The starting design was an 89-residue helical minibinder that lay with its first helix against a largely helical surface of the target, a tail assembly chaperone. All structures and outcomes were computed rather than measured, with each effect judged by comparing predicted interfaces.

Target sequence: MKLSIDSLKKAGAFSGDLVKRTVSWSQNGEDFEVEVFIRPLSYKAVEDVKAGEATSAKRIADHIRNEDGTAVFTVEDITGEADPERGPLGLSLSSALMMVINEVTFGGKKKKS

Starting binder sequence: DIEAAFRLAFEKELYTLNAEKIGSDDEDIDKRVEKIKDFFENKFEKLKKLIEDSSIDEKEKKKLIKKLEKEQEKILKELEEVKEELKAQ

In silico complex, binder last:
């Protein structure tokens, strides 16, 4: 591997590389399953935690991505502030998202294609 | 959903614990895990008292308290496992 930004990106040297995971949850007796892309832990995310600025909503909004790297949720989507009639993201889904975020970020083995 | 709420709060505490381990030693990990444990034990106890003091049917109270105790056991066991994993690194 020649040292370059591109080769470092392919080797997963930058925190922006996404990891695909399946998230499952149950609601009202029904089972649901989706695929999400998860942004790995970054230096900024660690600094935010140490500064006392890490809420569940901020972590979900930061880590859960579309395949193109755009956010699936804003913090306000998750808290329900974006649409009071729709309300906050459900607790079952929210907890499932945090579980896979933790698995990818801290507990799961990193892996490459 | 009480179980999902506790799970979400616990996963957030796990995130914080893991993210802060950078630069921490085993003694710092032990202290932080103990604080998390105390936090959840306090929350479980307060919620159990609220259920016990409520006007809910007594059979339903027992069901809710049993579910809460099972979740408490799971969370505390997982917290201990995470502590040991972090100290082994």
């Amino acid at each position: 591997m020649k040292l370059s930004i591109d080769s470092l990106k392919k080797a997963g040297a930058f925190s922006g590389d996404l990891v695909k995971r399946t998230v499952s949850w149950s609601q009202n007796g029904e089972d649901f399953e989706v695929e999400v892309f998860i942004r790995p832990l970054s230096y900024k995310a660690v600094e935010d935690v140490k500064a006392g600025e890490a809420t569940s909503a901020k972590r979900i909004a930061d880590h859960i991505r579309n395949e193109d790297g755009t956010a699936v949720f804003t913090v306000e989507d998750i808290t329900g502030e974006a649409d009071p009639e729709r309300g906050p993201l459900g607790l079952s889904l929210s907890s499932a998202l945090m579980m896979v975020i933790n698995e990818v970020t801290f507990g799961g083995k990193k892996k490459k294609s | 959903d009480i179980e999902a709420a506790f799970r979400l709060a616990f996963e957030k505490e796990l995130y914080t614990l893991n993210a802060e381990k950078i630069g921490s030693d085993d003694e710092d990990i032990d202290k932080r895990v103990e604080k998390i444990k105390d936090f959840f034990e306090n929350k479980f106890e307060k919620l159990k008292k609220l259920i016990e003091d409520s006007s809910i049917d007594e059979k339903e109270k027992k069901k809710l308290i049993k579910k809460l105790e099972k979740e408490q056991e799971k969370i505390l066991k997982e917290l201990e496992e995470v502590k040991e994993e972090l100290k082994a690194q």

Near the beginning of that helix, binder Ala4, Arg7 and Leu8 covered a patch formed by target Ser56, Leu91, Ser94, Ser95, Met98 and Met99. Binder Glu11 rested on both methionines and hydrogen-bonded to target Asn102, while binder Lys12 lay against target Thr55 and Ser56. Binder Tyr15 sat among target Val49, Arg59, Met98, Ile101 and Phe106 and hydrogen-bonded to target His63. Farther along, binder Thr16, Ala19 and Glu20 met target Val49, and binder Asn18 and Ile22 reached target Phe106 and Val46, respectively. Each new design was made from, and compared with, the best so far, here called the template.

Variant A5G/L8Q/E20G had far lower predicted affinity than the starting template. It could not be placed reliably on the target, so only the old contacts offered clues. Binder Leu8 had lain against target Ser56, Ser94, Ser95 and Met98, where a polar glutamine may have been costly to bury. The two glycines could also have destabilized the binding helix.

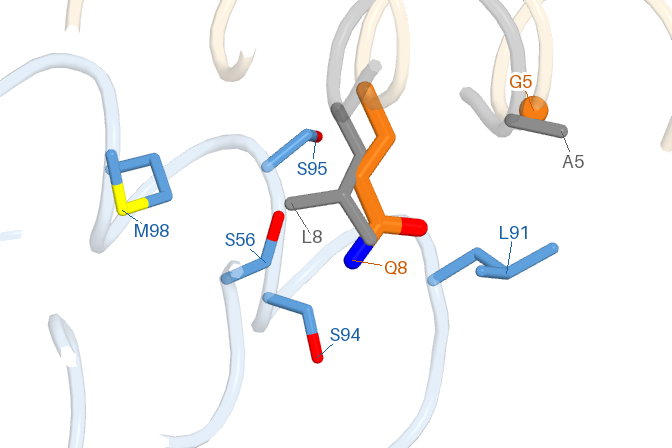
L8Q and A5G, overlaid on the template's pose, are shown with old side chains in gray, new ones in orange, and target Ser56, Leu91, Ser94, Ser95 and Met98 in blue. Only one of the repeated predictions is pictured each time, with dashes for its possible hydrogen bonds; the text goes by what most predictions agree on, which may be fewer bonds.

Following D1Y/E11N, the binder was predicted to bind far less tightly, and no dependable complex emerged. Binder Asp1 had only grazed the target, whereas Glu11 had stretched across target Met98 and Met99 and bonded to Asn102. Asparagine may have been too short to cover that surface, although the terminal tyrosine could have contributed.

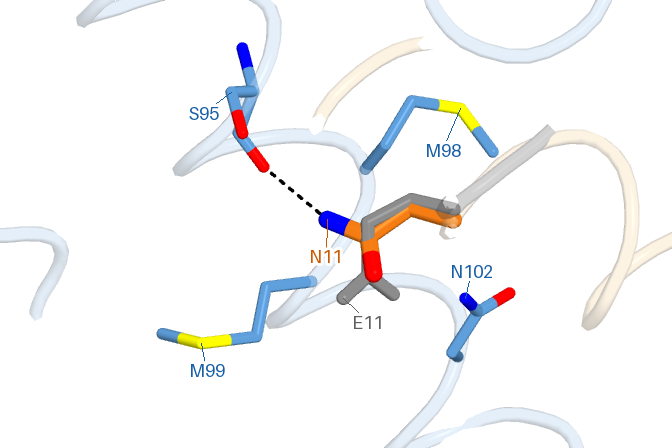
E11N is shown beside target Ser95, Met98, Met99 and Asn102.

The outcome of R7F/L8E was a large loss of predicted binding, with the binder's position left uncertain. Binder Arg7 had leaned on target Ser95 and Met99, but the likelier cause was the charge replacing Leu8, since a carboxylate gives up its water reluctantly beside a nonpolar group such as target Met98.

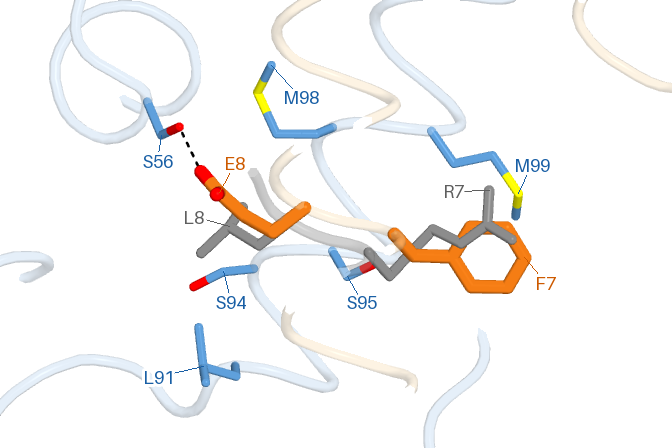
L8E and R7F are shown with target Ser56, Leu91, Ser94, Ser95, Met98 and Met99.

For variant R7L/T16W, computed affinity was far below the template's, and again no clear binding mode was found. The small binder Thr16 had sat against target Val49, where tryptophan may not have fitted. Its effect could not be separated from the loss of binder Arg7.

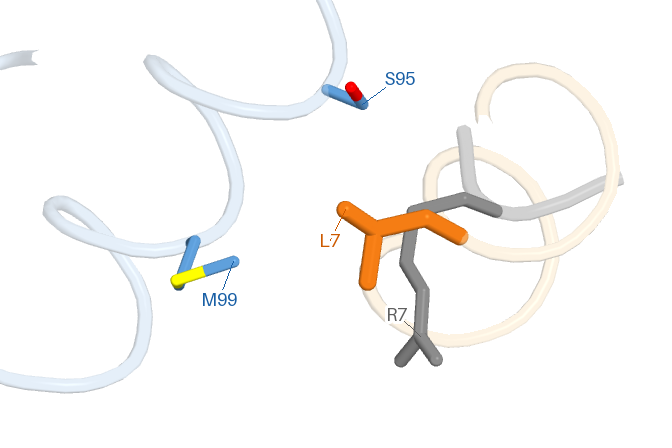
R7L is shown next to target Ser95 and Met99.

With K12D/A19I/E20L, the binder was expected to hold the target more tightly, and this design became the template. Binder Lys12 had placed a positive charge near target Arg59, whereas Asp12 formed a salt bridge with that arginine and also bonded to it through the backbone. Binder Thr16 gained a hydrogen bond to the same residue. Where binder Ala19 had reached only target Val49, Ile19 also met Leu41, Val46 and Phe106, and binder Leu20 offered Val49 a nonpolar neighbour in place of an acid. Binder Tyr15 exchanged target Val49 for Leu41 and Ala45, while binder Ile22 lost its contact. Charge pairing and fuller hydrophobic packing probably both helped.

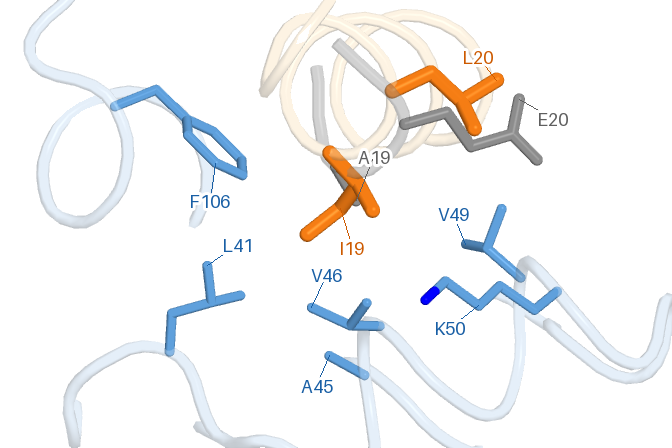
A19I and E20L are shown among target Leu41, Ala45, Val46, Val49, Lys50 and Phe106.

The result of T16S/I19L was a loss of modelled binding. Binder Ser16 kept the hydrogen bond to target Arg59, and Leu19 touched the same residues as Ile19, so the contacts did not explain it. Both replacements removed a β-branch, perhaps loosening the fit.

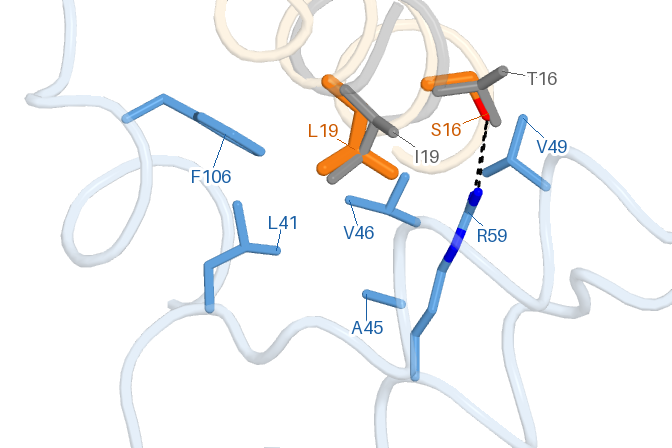
I19L and T16S are shown with target Leu41, Val46, Val49, Arg59 and Phe106.

Variant E11M/I19A had lower predicted affinity than the template. Binder Met11 still lay on target Met98 and Met99 and kept the backbone bond to Asn102, but the side-chain bond was gone. Binder Ala19 gave up target Leu41, Val46 and Phe106, and binder Tyr15 lost target Ala45 and Phe106. Uncovering this hydrophobic patch plausibly outweighed new contacts with target Lys50 and Thr105.

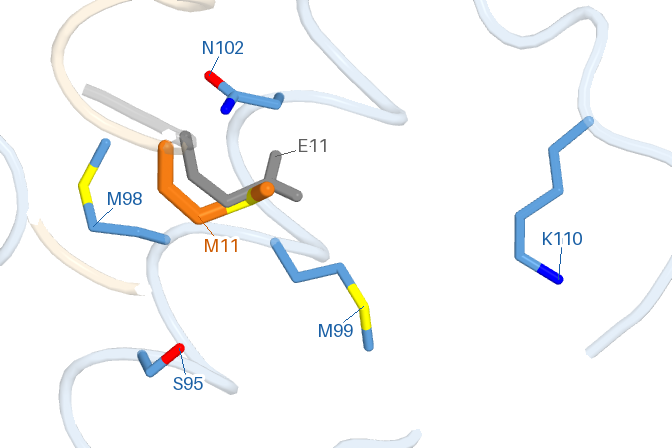
E11M is shown beside target Ser95, Met98, Met99, Asn102 and Lys110.

After D1S/D28E, the binder was predicted to bind more tightly, and both replacements were carried forward. Binder Asp1 had brushed target Leu91 and Ser92, and Ser1 brushed only Leu91. Position 28, in the binder's second helix, made no lasting contact in either form. The interface offered no evident reason for the gain.

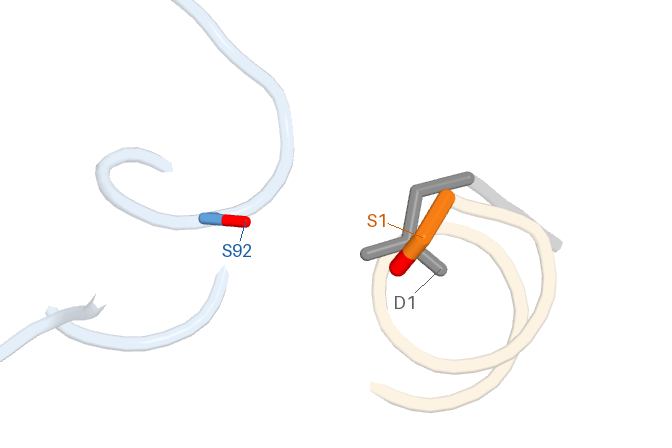
D1S is shown near target Ser92.

The outcome of E11Y/K21V was a gain in predicted binding, making this design the template. Binder Tyr11 lacked the glutamate's side-chain bond to target Asn102 but kept the backbone bond, and it covered target Ser95 as well as Met98 and Met99. Binder Arg7 withdrew from that patch. Aromatic rings pair well with methionine, and binder position 21 stayed off the target, so the tyrosine seemed the likelier contributor, though it was not tested alone.

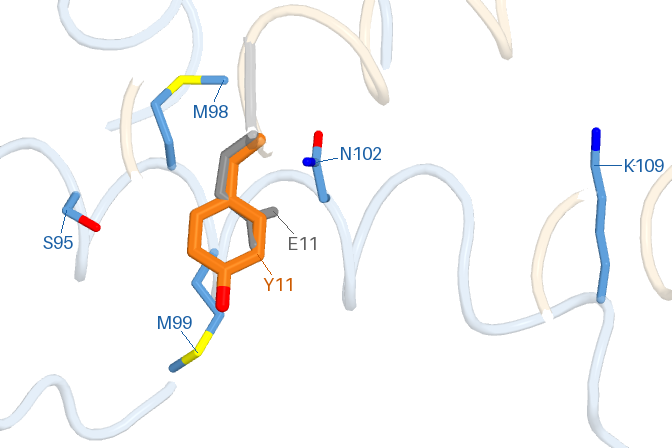
E11Y is shown with target Ser95, Met98, Met99, Asn102 and Lys109.

Variant D12N/L20K was similar to the template in computed affinity and was not retained. Binder Asn12 replaced the salt bridge to target Arg59 with a hydrogen bond, kept its backbone bond, and added bonds to the backbone of target Ala54 and Ser56. Binder Lys20 lay against target Val49 as leucine had, presumably through its aliphatic stem. A neutral amide could apparently stand in for aspartate.

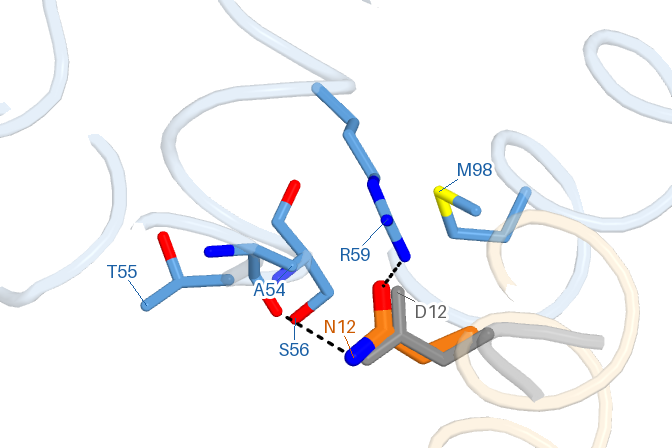
D12N is shown among target Ala54, Thr55, Ser56, Arg59 and Met98.

Following D12S/D30E, the binder was expected to bind less tightly. Binder Ser12 hydrogen-bonded to target Ser56 but held Arg59 only through its backbone, and binder Tyr15 shifted from target Leu41 and Ala45 to Val49. Because binder position 30 lay outside the interface, the loss of a side-chain partner for the arginine was the more plausible cause.

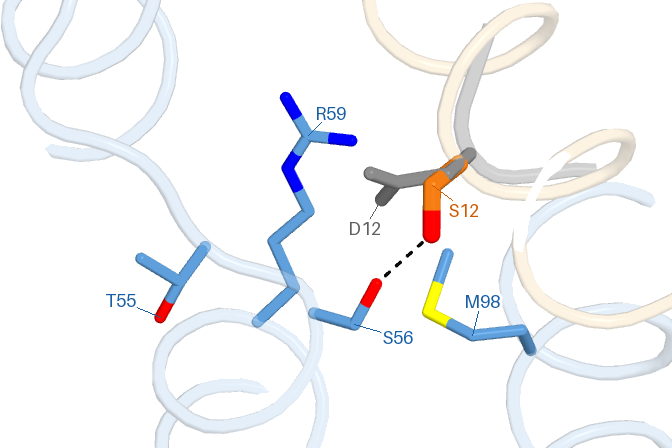
D12S is shown beside target Thr55, Ser56, Arg59 and Met98.

The effect of F40L/L64E was a gain in modelled binding, and both replacements entered the template. These positions, in the binder's second and third helices, had no persistent contact with the target before or after. They may have altered how the binder's own helices packed, but the contacts left the gain unexplained.

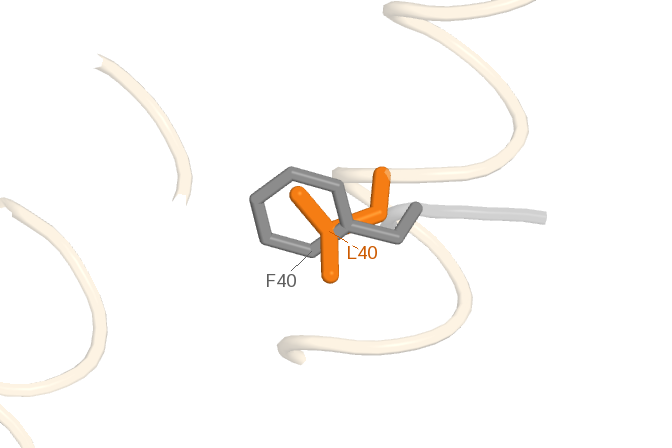
F40L is shown with no target residue near enough to be drawn.

Variant D38E/F39K had lower predicted affinity than this new template. Both positions belonged to the binder's second helix and neither engaged the target, so the contacts again gave no answer. Exchanging an aromatic ring for a charged lysine might have weakened the binder's fold.

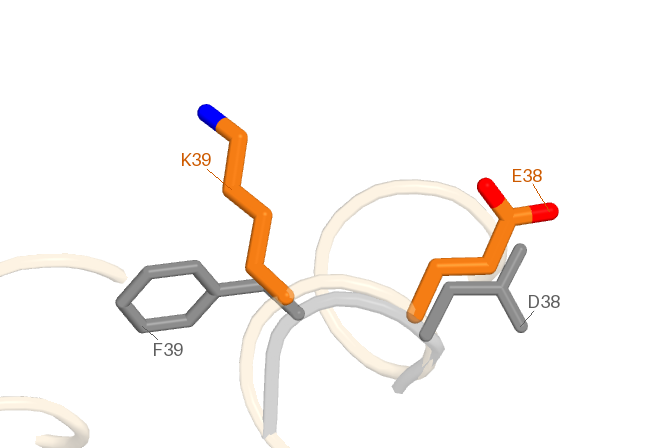
D38E and F39K are shown without target residues, none being close by.

With A5V/D12E/T16V, the binder was predicted to bind far less tightly. Binder Val5 made firmer contact with target Leu91 than alanine had. However, binder Glu12 lay against target Thr55 and Ser56 and lost the aspartate's links to Arg59, while binder Val16, lacking a hydroxyl, traded its bond to that arginine for contact with target Val49. Binder Tyr15 also left target Leu41. The likely cost was the dismantled network around the arginine, which a negative charge alone did not preserve.

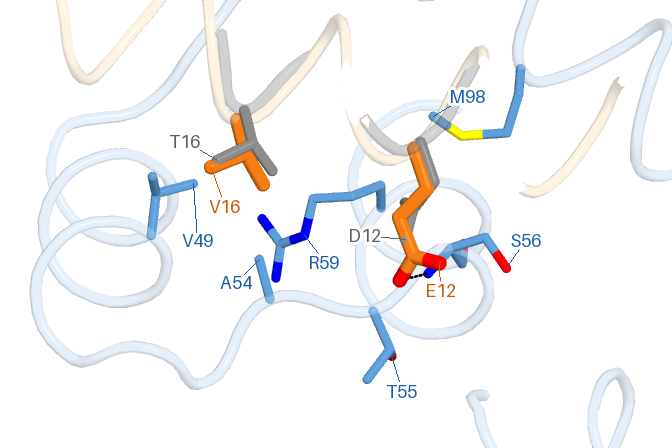
D12E and T16V are shown with target Val49, Ala54, Thr55, Ser56, Arg59 and Met98.

The outcome of Y15E/Q89L was a large loss of predicted binding, without a trustworthy placement on the target. Binder Tyr15 had been enclosed by target Leu41, Arg59, His63, Met98, Ile101, Asn102 and Phe106, with a hydrogen bond to His63. Glutamate would put a charge into this largely nonpolar pocket without filling it. That probably mattered more than replacing binder Gln89, which had only skimmed target Lys111.

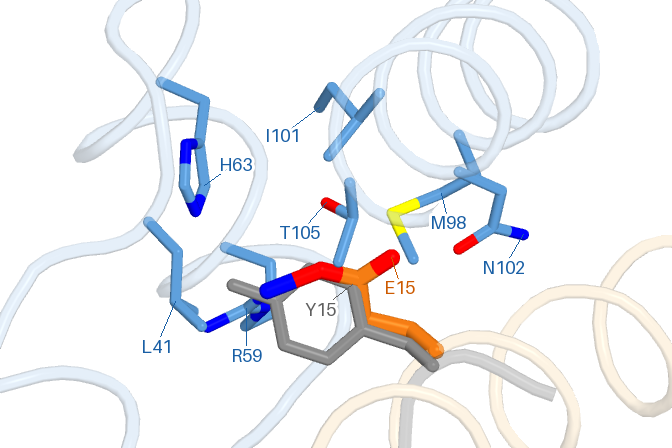
Y15E is shown among target Leu41, Arg59, His63, Met98, Ile101 and Asn102.

For variant L8F/D12E/L20N, modelled affinity was far lower than the template's. Binder Phe8 added target Ser56 and Leu91 to the leucine's contacts, but binder Tyr15 lost target Leu41 and Met98, perhaps because the larger ring displaced the helix. Binder Glu12 again formed no salt bridge with target Arg59, although the backbone bond survived. Binder Asn20 left target Val49 and scarcely reached Lys50. Any of these changes could have contributed.

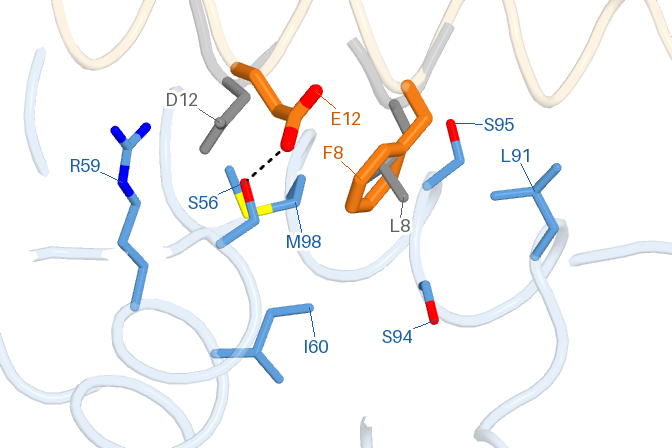
L8F and D12E are shown with target Ser56, Arg59, Leu91, Ser94, Ser95 and Met98.

Following L8Y/Y15Q/T16Y, the binder was expected to bind far less tightly, and its position could not be resolved. The design removed the ring of binder Tyr15 from its pocket and put bulky rings where binder Leu8 had met target Met98 and binder Thr16 had bonded to target Arg59. An underfilled pocket with crowding on either side was a reasonable interpretation.

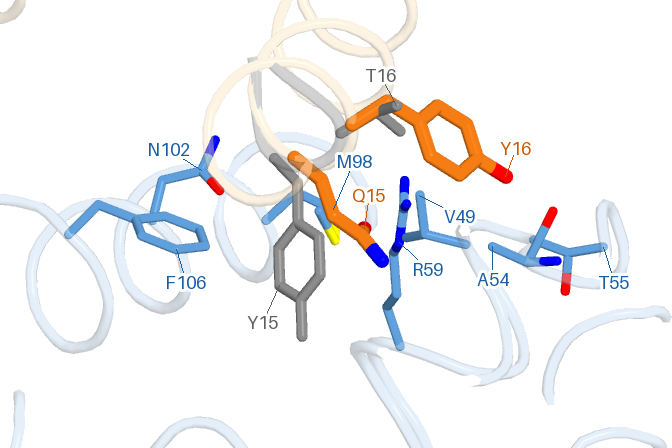
Y15Q and T16Y, overlaid on the template's pose, are shown with target Val49, Thr55, Arg59, Met98, Asn102 and Phe106.

The best design overall was the template produced by F40L/L64E, which carried D1S/E11Y/K12D/A19I/E20L/K21V/D28E/F40L/L64E. Its interface was modelled with confidence, and its predicted binding was far better than that of the starting design.

Final binder sequence: SIEAAFRLAFYDELYTLNILVIGSDDEEIDKRVEKIKDFLENKFEKLKKLIEDSSIDEKEKKKEIKKLEKEQEKILKELEEVKEELKAQ

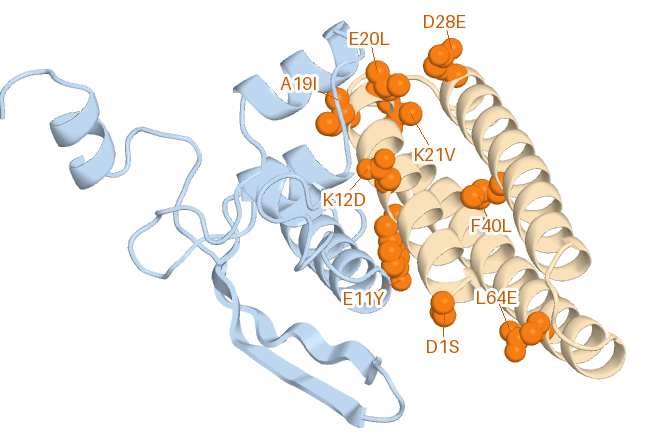
The final complex is shown with the target in pale blue, the binder in pale orange, and side chains that differ from the start as orange spheres.

Since every design combined replacements, preferences at single positions remained inferences. The predictions favored a binding helix with tyrosine at position 15, filling the pocket beside target His63, and hydrophobic packing on both sides. On one side, binder Leu8 and Tyr11 covered the surface around target Ser95, Met98 and Met99. On the other, isoleucine at binder position 19 appeared to suit target Leu41, Val46, Val49 and Phe106 better than alanine or leucine, while position 20 accepted leucine or lysine. Target Arg59 was best served by aspartate or asparagine at binder position 12, supported by threonine at 16.

The predictions disfavored designs with glycines in the binding helix, polar or aromatic residues at binder position 8, serine or glutamate at 12, a nonaromatic polar residue at 15, or valine or large rings at 16. Replacements away from the interface moved predicted binding in both directions, so the supporting helices also needed to be assessed case by case.